Q: The target is a DUF5069 domain-containing protein from Hyphomicrobiales: MPKSKAHHIDGAQFRFGLDEVGLSPERFADLFCNGRVKRVHEWLAGELPVPPWVPALLAAMVSPEGRTRAIATAEHLIAAGASSGSARESEPAAPPAAPRPPARRTTPPARS

The starting binder is a nanobody, numbered sequentially along its chain: QLQLVESGGGLVQPGGSLRLSCEASGFTFSSYSMGWYRQAPGKQRELVAIISTVGTPNYADSVKGRFTISRDNAKNTVYLQMNSLRPEDTAIYYCAKFRIIITHSYNNRDAYWGKGTPVTVSS

A model of the two together, with the target as the first chain:
């Protein structure tokens, strides 16, 4: 009832999808969720619905070419952010490697 | 050509055990999730257990704690160890392959099915 969205996959499907592309939840979070491993585990546990962009990204990574391109792009953006984000001169704010702005909820961090 | 060959079914008394095997050929076994489904007389085919490419299992509630799915990628084989069998486990058991990400994960219309192996649990 609280989750009326018919377009989402569930946590078990998400776990199997990660297995099929060879990514751990931690690696997926680092590559595509700005290191927010807790959020990825909330999706796996069914505590939050899996956003629709996640299965779309995983589907693109079924092909070896798509997988290589997605991972390489994420790694490049992470490296670019790391070189600019420490105590050094920064370029203009790098685009987030994490999910879209809706991942910024008003929900307090009191939940898992 | 793609083949899934189930074996290991038979007649067993309640409380007994059986081990089903499914030998696969004609595709890259390690790249696919594998599953066991069953169909009892007069009922629809239902999921029993699935196992991911790296061995992560998922079970129907009715068999949790009694059945164990496993796979051996070197032998292109998936297994179902069935313990504490009950009369309601009586069915034809089918092996299937599928890729969950490409939608239709548990209702995979592109799944290939073997002929099945019959299991009868009866005193």
């Amino acid at each position: 009832m609280p989750k009326s969205k018919a377009h989402h996959i569930d946590g078990a499907q998400f776990r199997f999808g990660l297995d099929e592309v060879g990514l751990s939840p931690e690696r997926f979070a680092d590559l595509f969720c700005n290191g927010r491993v807790k959020r990825v585990h909330e999706w796996l546990a069914g505590e939050l619905p899996v956003p629709p962009w996640v299965p779309a990204l995983l589907a693109a990574m079924v092909s070896p070419e798509g997988r290589t391109r997605a991972i390489a792009t994420a790694e490049h953006l992470i490296a670019a952010g790391a070189s600019s984000g420490s105590a050094r001169e920064s370029e203009p704010a790098a685009p987030p490697a994490a999910p879209r702005p809706p991942a910024r909820r008003t929900t307090p961090p009191a939940r898992s | 050509q793609l083949q899934l060959v189930e074996s290991g079914g038979g007649l067993v008394q309640p409380g007994g055990s059986l081990r089903l095997s499914c030998e696969a050929s004609g595709f890259t076994f390690s790249s696919y999730s594998m599953g066991w489904y069953r169909q009892a007389p007069g009922k629809q085919r239902e999921l029993v257990a699935i196992i991911s490419t790296v061995g992560t299992p998922n079970y129907a509630d009715s068999v949790k704690g009694r059945f164990t799915i496993s796979r051996d990628n070197a032998k292109n084989t998936v297994y179902l160890q069935m313990n504490s069998l009950r009369p309601e486990d009586t069915a034809i058991y089918y092996c299937a392959k599928f890729r969950i990400i490409i939608t239709h994960s548990y209702n995979n219309r592109d799944a290939y099915w073997g002929k099945g192996t019959p299991v009868t649990v009866s005193s």

A: The structures and binding effects described here may be plausible, but they are predicted, not measured.

Q: The first step is S33R+Y106R. Binder Ser33 in CDR1 hydrogen-bonds to target Glu20, and Tyr106 in CDR3 rests on target Gln13. What happens?

A: Predicted affinity is far lower, and the starting design remains the current lead. No reliable binding pose emerges. Either arginine may be too long for its site, but their effects cannot be separated.

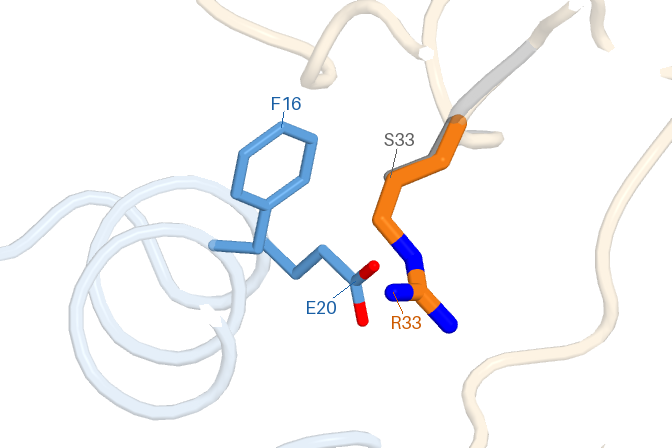
S33R is overlaid on the earlier pose, with the old side chain gray, the new one orange, and target Phe16 and Glu20 blue. Each close-up shows one of several predicted models, with close polar atoms joined by dashes; a bond that most other predictions lack is treated as absent in the text.

Q: What about I101Y? Ile101 in CDR3 lies against target Gly17, Leu58 and Ala59.

A: It scores far below the current lead. The binder's placement becomes uncertain, perhaps because a large ring with a polar tip fits this nonpolar patch poorly.

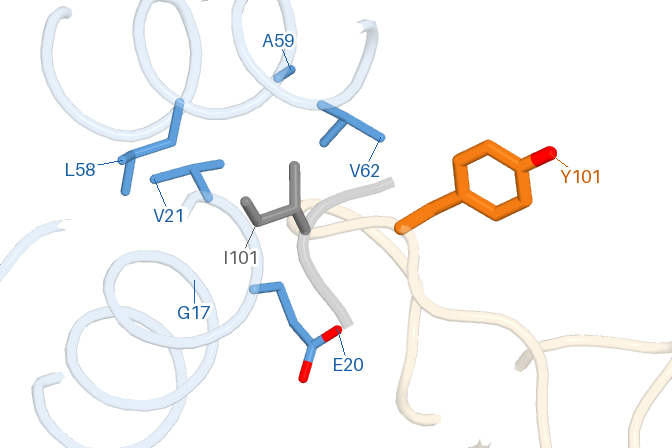
I101Y is shown with target Gly17, Glu20, Val21, Leu58, Ala59 and Val62.

Q: And I51W, where Ile51 in CDR2 only grazes target Phe16?

A: The calculation strongly disfavors it and settles on no clear pose. Target contacts do not explain this; tryptophan may disturb the nanobody's own packing.

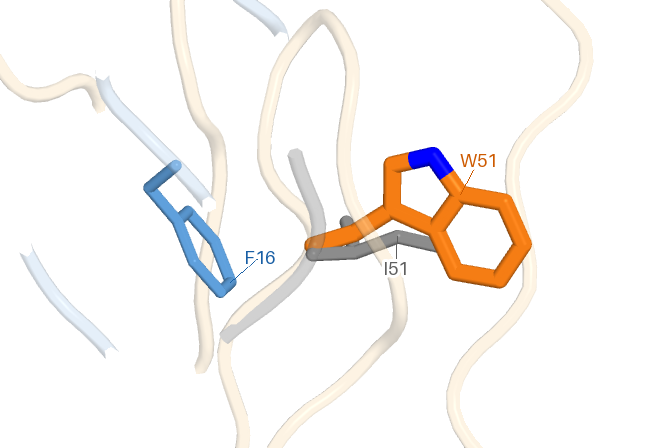
I51W is overlaid on the earlier pose beside target Phe16.

Q: Thr53 in CDR2 hydrogen-bonds to the backbone of target Asp19 and touches Glu20. How does T53R fare?

A: It is a much poorer predicted binder, with no dependable pose. Despite the nearby acids, a compact fit probably matters more here than positive charge.

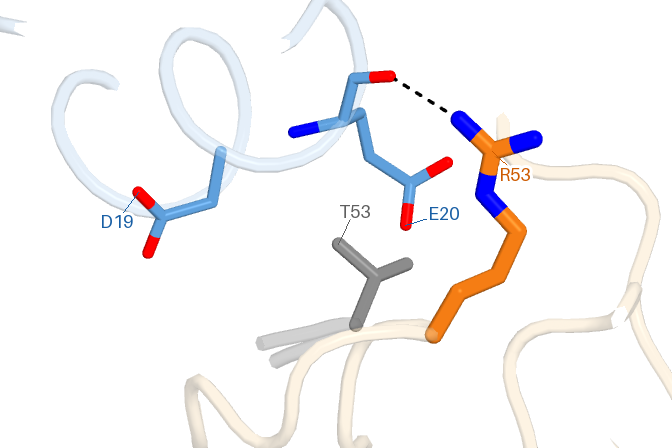
T53R appears with target Asp19 and Glu20.

Q: What does I102F do to CDR3, where Ile102 contacts target Val62?

A: Predicted affinity is much lower, and the complex is poorly defined. A rigid ring may not fit where the branched side chain does.

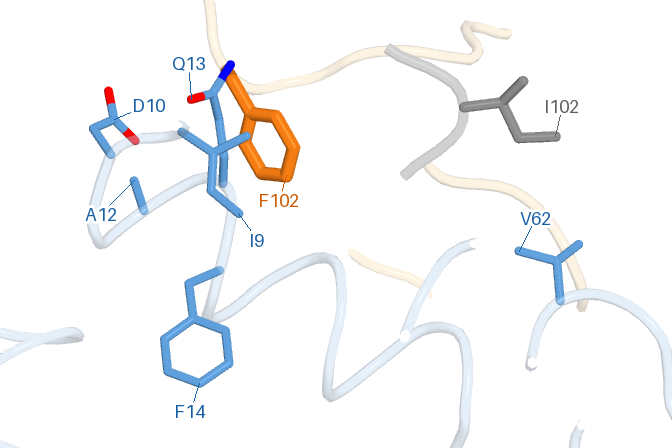
I102F is overlaid on the earlier pose with target Ile9, Asp10, Ala12, Gln13, Phe14 and Val62.

Q: Y106F removes the hydroxyl from binder Tyr106, which sits on target Gln13. What follows?

A: It scores above the current lead and replaces it. Phe106 reaches target Ala12 and Phe16 as well as Gln13. Binder Ser33 gains contact with Phe16, while binder Arg99 leaves target Val62. Without its hydroxyl, the ring probably settles more easily against this helix.

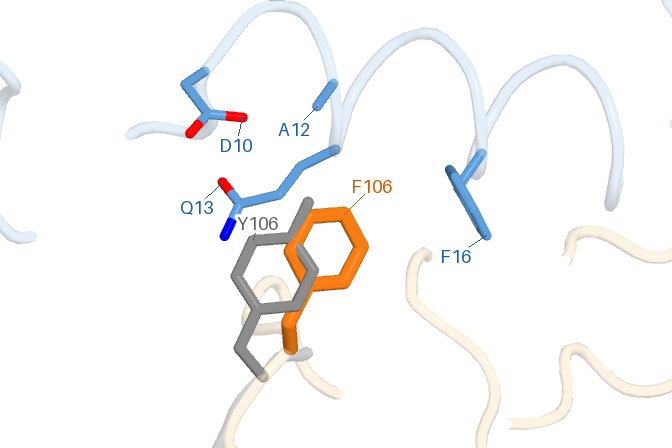
Y106F is shown with target Asp10, Ala12, Gln13 and Phe16.

Q: How about T103I? Thr103 in CDR3 has no consistent contact with the target.

A: On this lead it is strongly disfavored by the calculation. There is no trustworthy pose, so contacts offer no explanation.

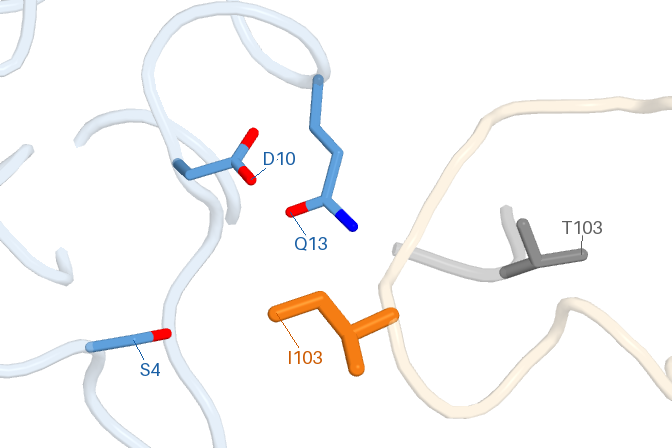
T103I is overlaid on the earlier pose with target Ser4, Asp10 and Gln13.

Q: Asn58 in CDR2 leans on target Phe16. What comes of N58L?

A: Predicted affinity is lower, so Asn58 stays. Leu58 touches target Ala12 and Phe16, but binder Ser33 loses its contact with Phe16. In this setting, the leucine may unsettle the packing around that ring.

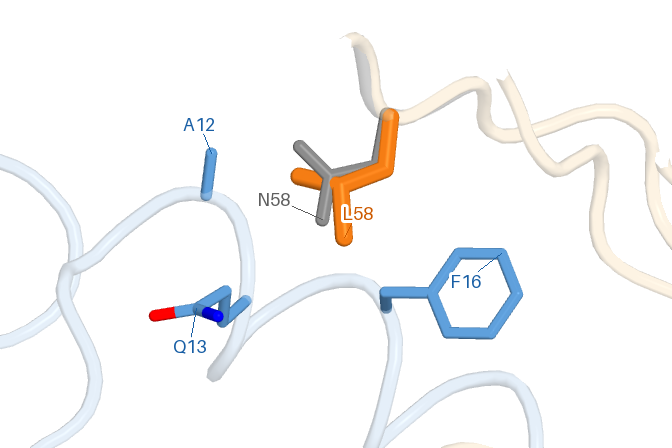
N58L is shown with target Ala12, Gln13 and Phe16, the old binder overlaid on the new pose.

Q: Ile50 in CDR2 also meets target Phe16. What about I50M?

A: This is a better predicted binder and becomes the current lead. Met50 still meets Phe16, but the pose shifts. Binder Ile101 gains contact with Phe16 and a backbone hydrogen bond to target Gln13. Binder Ile100 trades Gln13 and Phe16 for target Val62, and binder Ser33 loses its bond to target Glu20. Flexible methionine may let CDR3 seat differently.

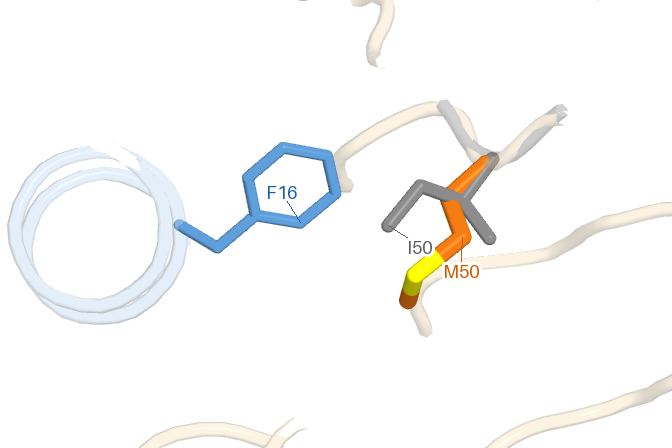
I50M is shown with target Phe16, the old binder overlaid on the new pose.

Q: Arg99 in CDR3 now just brushes target Glu20. How does R99F compare?

A: It scores below the current lead. Phe99 contacts target Glu20 and Val62, and the pose moves. Binder Ser33 and Ile100 gain hydrogen bonds to Glu20, but binder Ile101 loses its bond to target Gln13 and its packing on Phe16 and Glu20. Those losses seem to outweigh the gains.

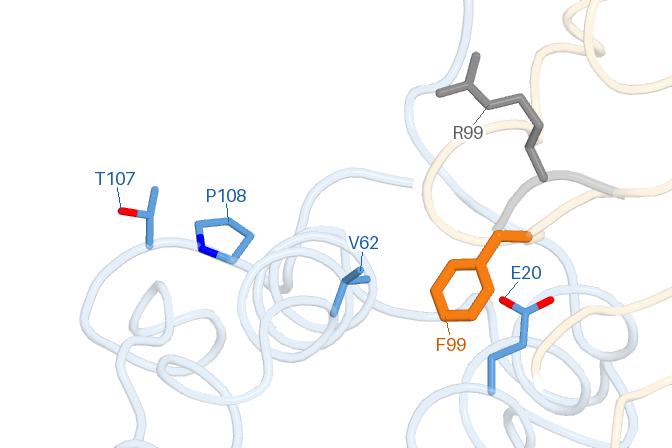
R99F appears with target Glu20, Val62, Thr107 and Pro108.

Q: And S105G, with Ser105 in CDR3 now scarcely reaching target Gln13?

A: The calculation favors it, and it is carried forward. Gly105 makes equally little contact, but binder Ile102 gains a backbone hydrogen bond to Gln13, while binder Thr103 eases off target Ala59. Glycine may give the loop freedom to align its backbone.

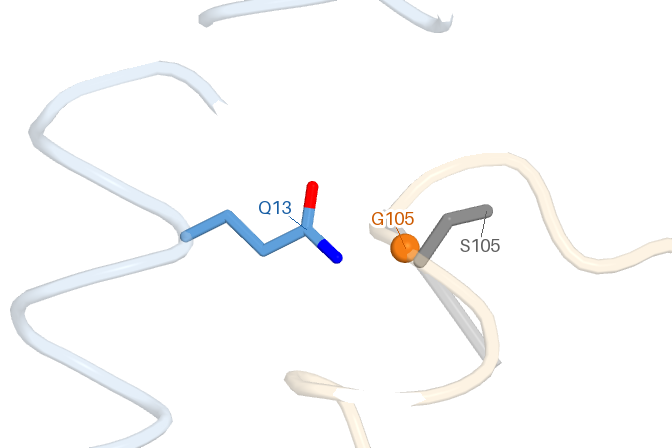
S105G is shown beside target Gln13.

Q: What does N58L do on this lead, where binder Asn58 still touches target Phe16?

A: Predicted affinity is far lower. Leu58 keeps the Phe16 contact, but binder Ile101 and Ile102 lose their backbone bonds to target Gln13. The cost therefore seems to fall on CDR3, away from the edit.

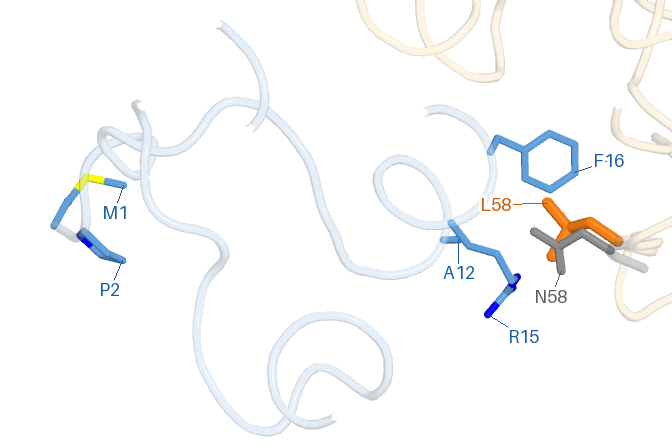
N58L appears with target Met1, Pro2, Ala12, Arg15 and Phe16.

Q: What if N58V replaces that same asparagine against target Phe16?

A: The variant scores far below the current lead and cannot be placed with confidence. Valine branches close to the backbone, which may be awkward here.

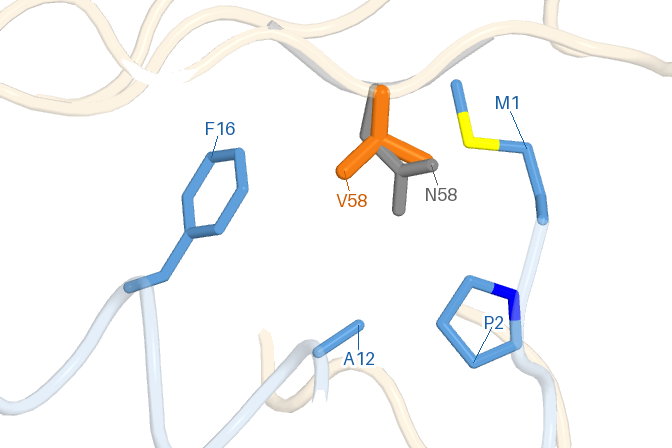
N58V is overlaid on the earlier pose with target Met1, Pro2, Ala12 and Phe16.

Q: Next is T53N+I102R. Binder Thr53 bonds to target Asp19's backbone and touches Glu20. Binder Ile102 now makes backbone bonds to target Gln13 and Glu20 and nestles against Gly17, Pro55, Leu58 and Ala59. What is the result?

A: The pair gives a poorer predicted binder. In a shifted pose, Asn53 only skims Asp19 and Glu20, and Arg102 hardly reaches Ala59. Binder Arg99 gains a salt bridge to Glu20, but binder Ile101 loses its hold on Gln13. Arginine probably suits the nonpolar patch badly, though either edit could be responsible.

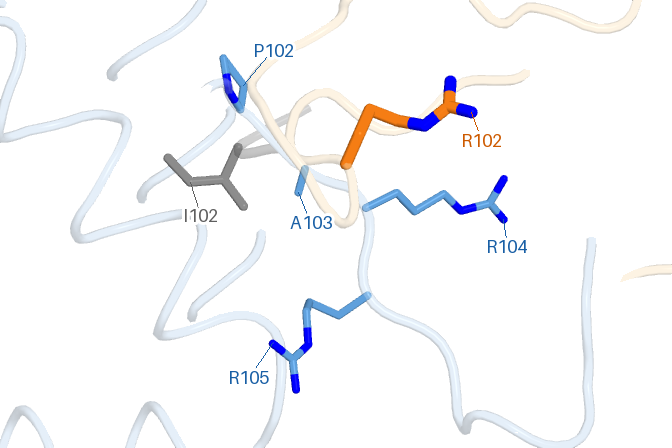
I102R is shown with target Pro102, Ala103, Arg104 and Arg105, the old binder overlaid on the new pose.

Q: Thr56 in CDR2 touches target Arg15 and hydrogen-bonds to Asp19. How does T56R do?

A: The calculation disfavors it by a wide margin. Arg56 forms a salt bridge with Asp19 but lies close to the positive Arg15. The pose shifts, separating binder Ile101 from target Glu20 and binder Ile102 from target Gly17. Repulsion and displacement likely cost more than the bridge returns.

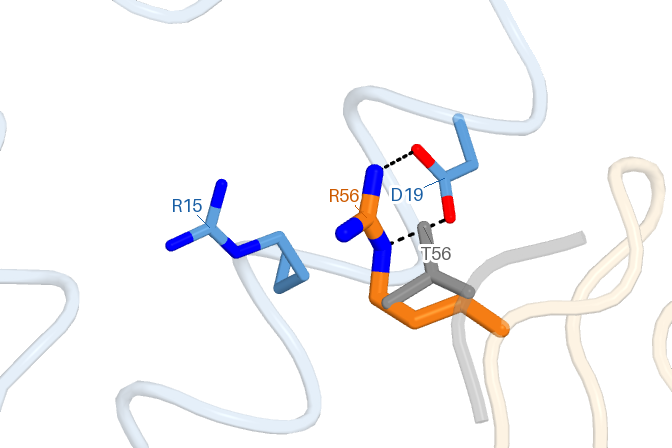
T56R appears with target Arg15 and Asp19.

Q: What about N58L+T103I? Binder Asn58 rests on target Phe16, while binder Thr103 lightly touches target Gln13 and Ala59.

A: Predicted affinity is higher, and both edits enter the current lead. Leu58 stays on Phe16, and Ile103 packs against Ala59. N58L alone is strongly disfavored on the same lead, so adding T103I makes the difference, perhaps by anchoring CDR3. Yet T103I alone is disfavored on an earlier lead, so its benefit appears to depend on its surroundings.

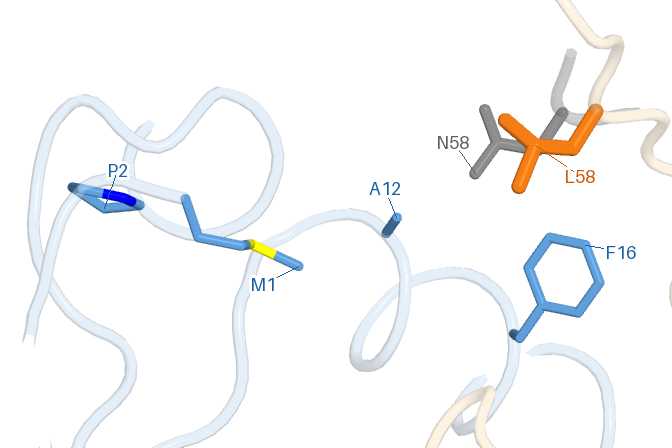
N58L is shown with target Met1, Pro2, Ala12 and Phe16.

Q: Consider I101F+I102F. Both binder isoleucines make backbone bonds to target Gln13 and Glu20. Ile101 also lies against target Gln13, Phe16 and Glu20, and Ile102 against target Gly17, Pro55 and Leu58. How does this step go?

A: It scores far below the current lead. Phe101 finds target Phe16, Gly17, Glu20 and Val62, and Phe102 finds target Ile9, Pro55 and Leu58, but their backbone bonds disappear. Binder Ser52 also loses target Asp19. The larger rings may hold the loop's backbone away from the helix.

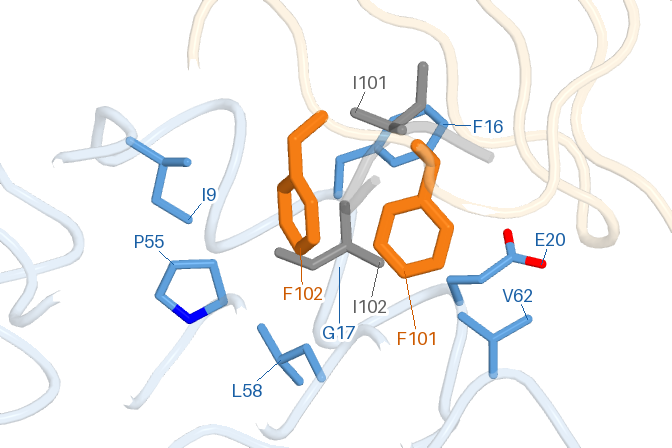
I101F+I102F appears with target Ile9, Phe16, Gly17, Glu20, Pro55, Leu58 and Val62.

Q: Ser52 in CDR2 contacts target Phe16 and Asp19, hydrogen-bonding to the latter. What does S52G do?

A: It makes a much poorer predicted binder. Gly52 has only glancing contact with target Phe16 and Glu20. Binder Thr53 swaps its bond to Asp19's backbone for bonds to Glu20, and binder Thr56 moves from target Arg15 to Phe16. The serine hydroxyl probably helps organize CDR2 around Asp19.

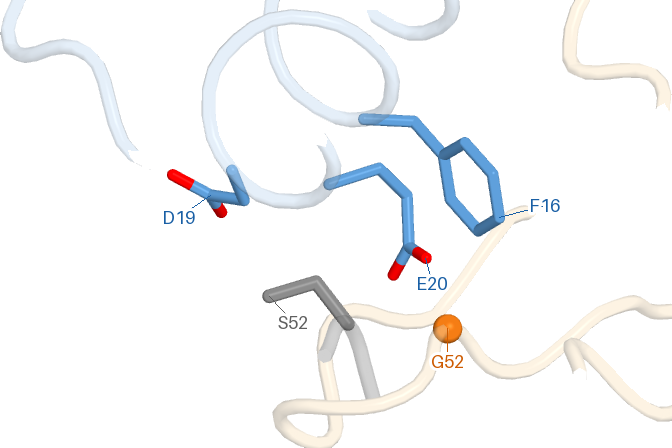
S52G is shown with target Phe16, Asp19 and Glu20.

Q: Which design comes out best overall?

A: The one carrying I50M+N58L+T103I+S105G+Y106F. Its predicted affinity is far higher than the starting design's, and its interface is modelled with confidence.

Its sequence is: QLQLVESGGGLVQPGGSLRLSCEASGFTFSSYSMGWYRQAPGKQRELVAMISTVGTPLYADSVKGRFTISRDNAKNTVYLQMNSLRPEDTAIYYCAKFRIIIIHGFNNRDAYWGKGTPVTVSS

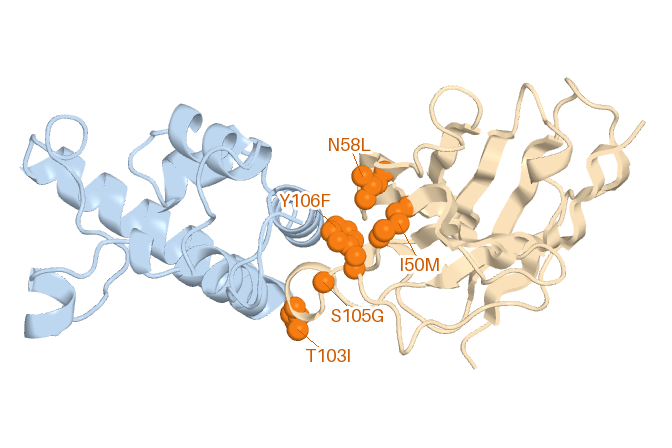
The final complex shows the target in pale blue and the binder in pale orange, with side chains that differ from the start as orange spheres.

Q: So what does this target want from a binder?

A: The predictions favor nonpolar side chains around target Phe16, supplied by binder Met50, Ile101 and Phe106, with little Ser33 alongside. Binder Leu58 joins them, but is favored only in company with Ile103, which rests on target Ala59.

At target Asp19, they favor small hydroxyl-bearing residues in CDR2: Ser52, Thr53 and Thr56. In CDR3, they favor isoleucines at 101 and 102 with their backbones bonded to target Gln13 and Glu20, apparently helped by glycine at binder position 105. Binder Ile102 covers target Gly17, Pro55 and Leu58, while binder Ile100 covers target Val62.

The predictions argue against aromatic rings at binder positions 51, 99, 101 and 102, against removing the side chain of Ser52, and against arginine at 53 or 56 despite the nearby acids. They also tend to disfavor new side-chain contacts that come at the expense of CDR3's backbone hydrogen bonds to target Gln13.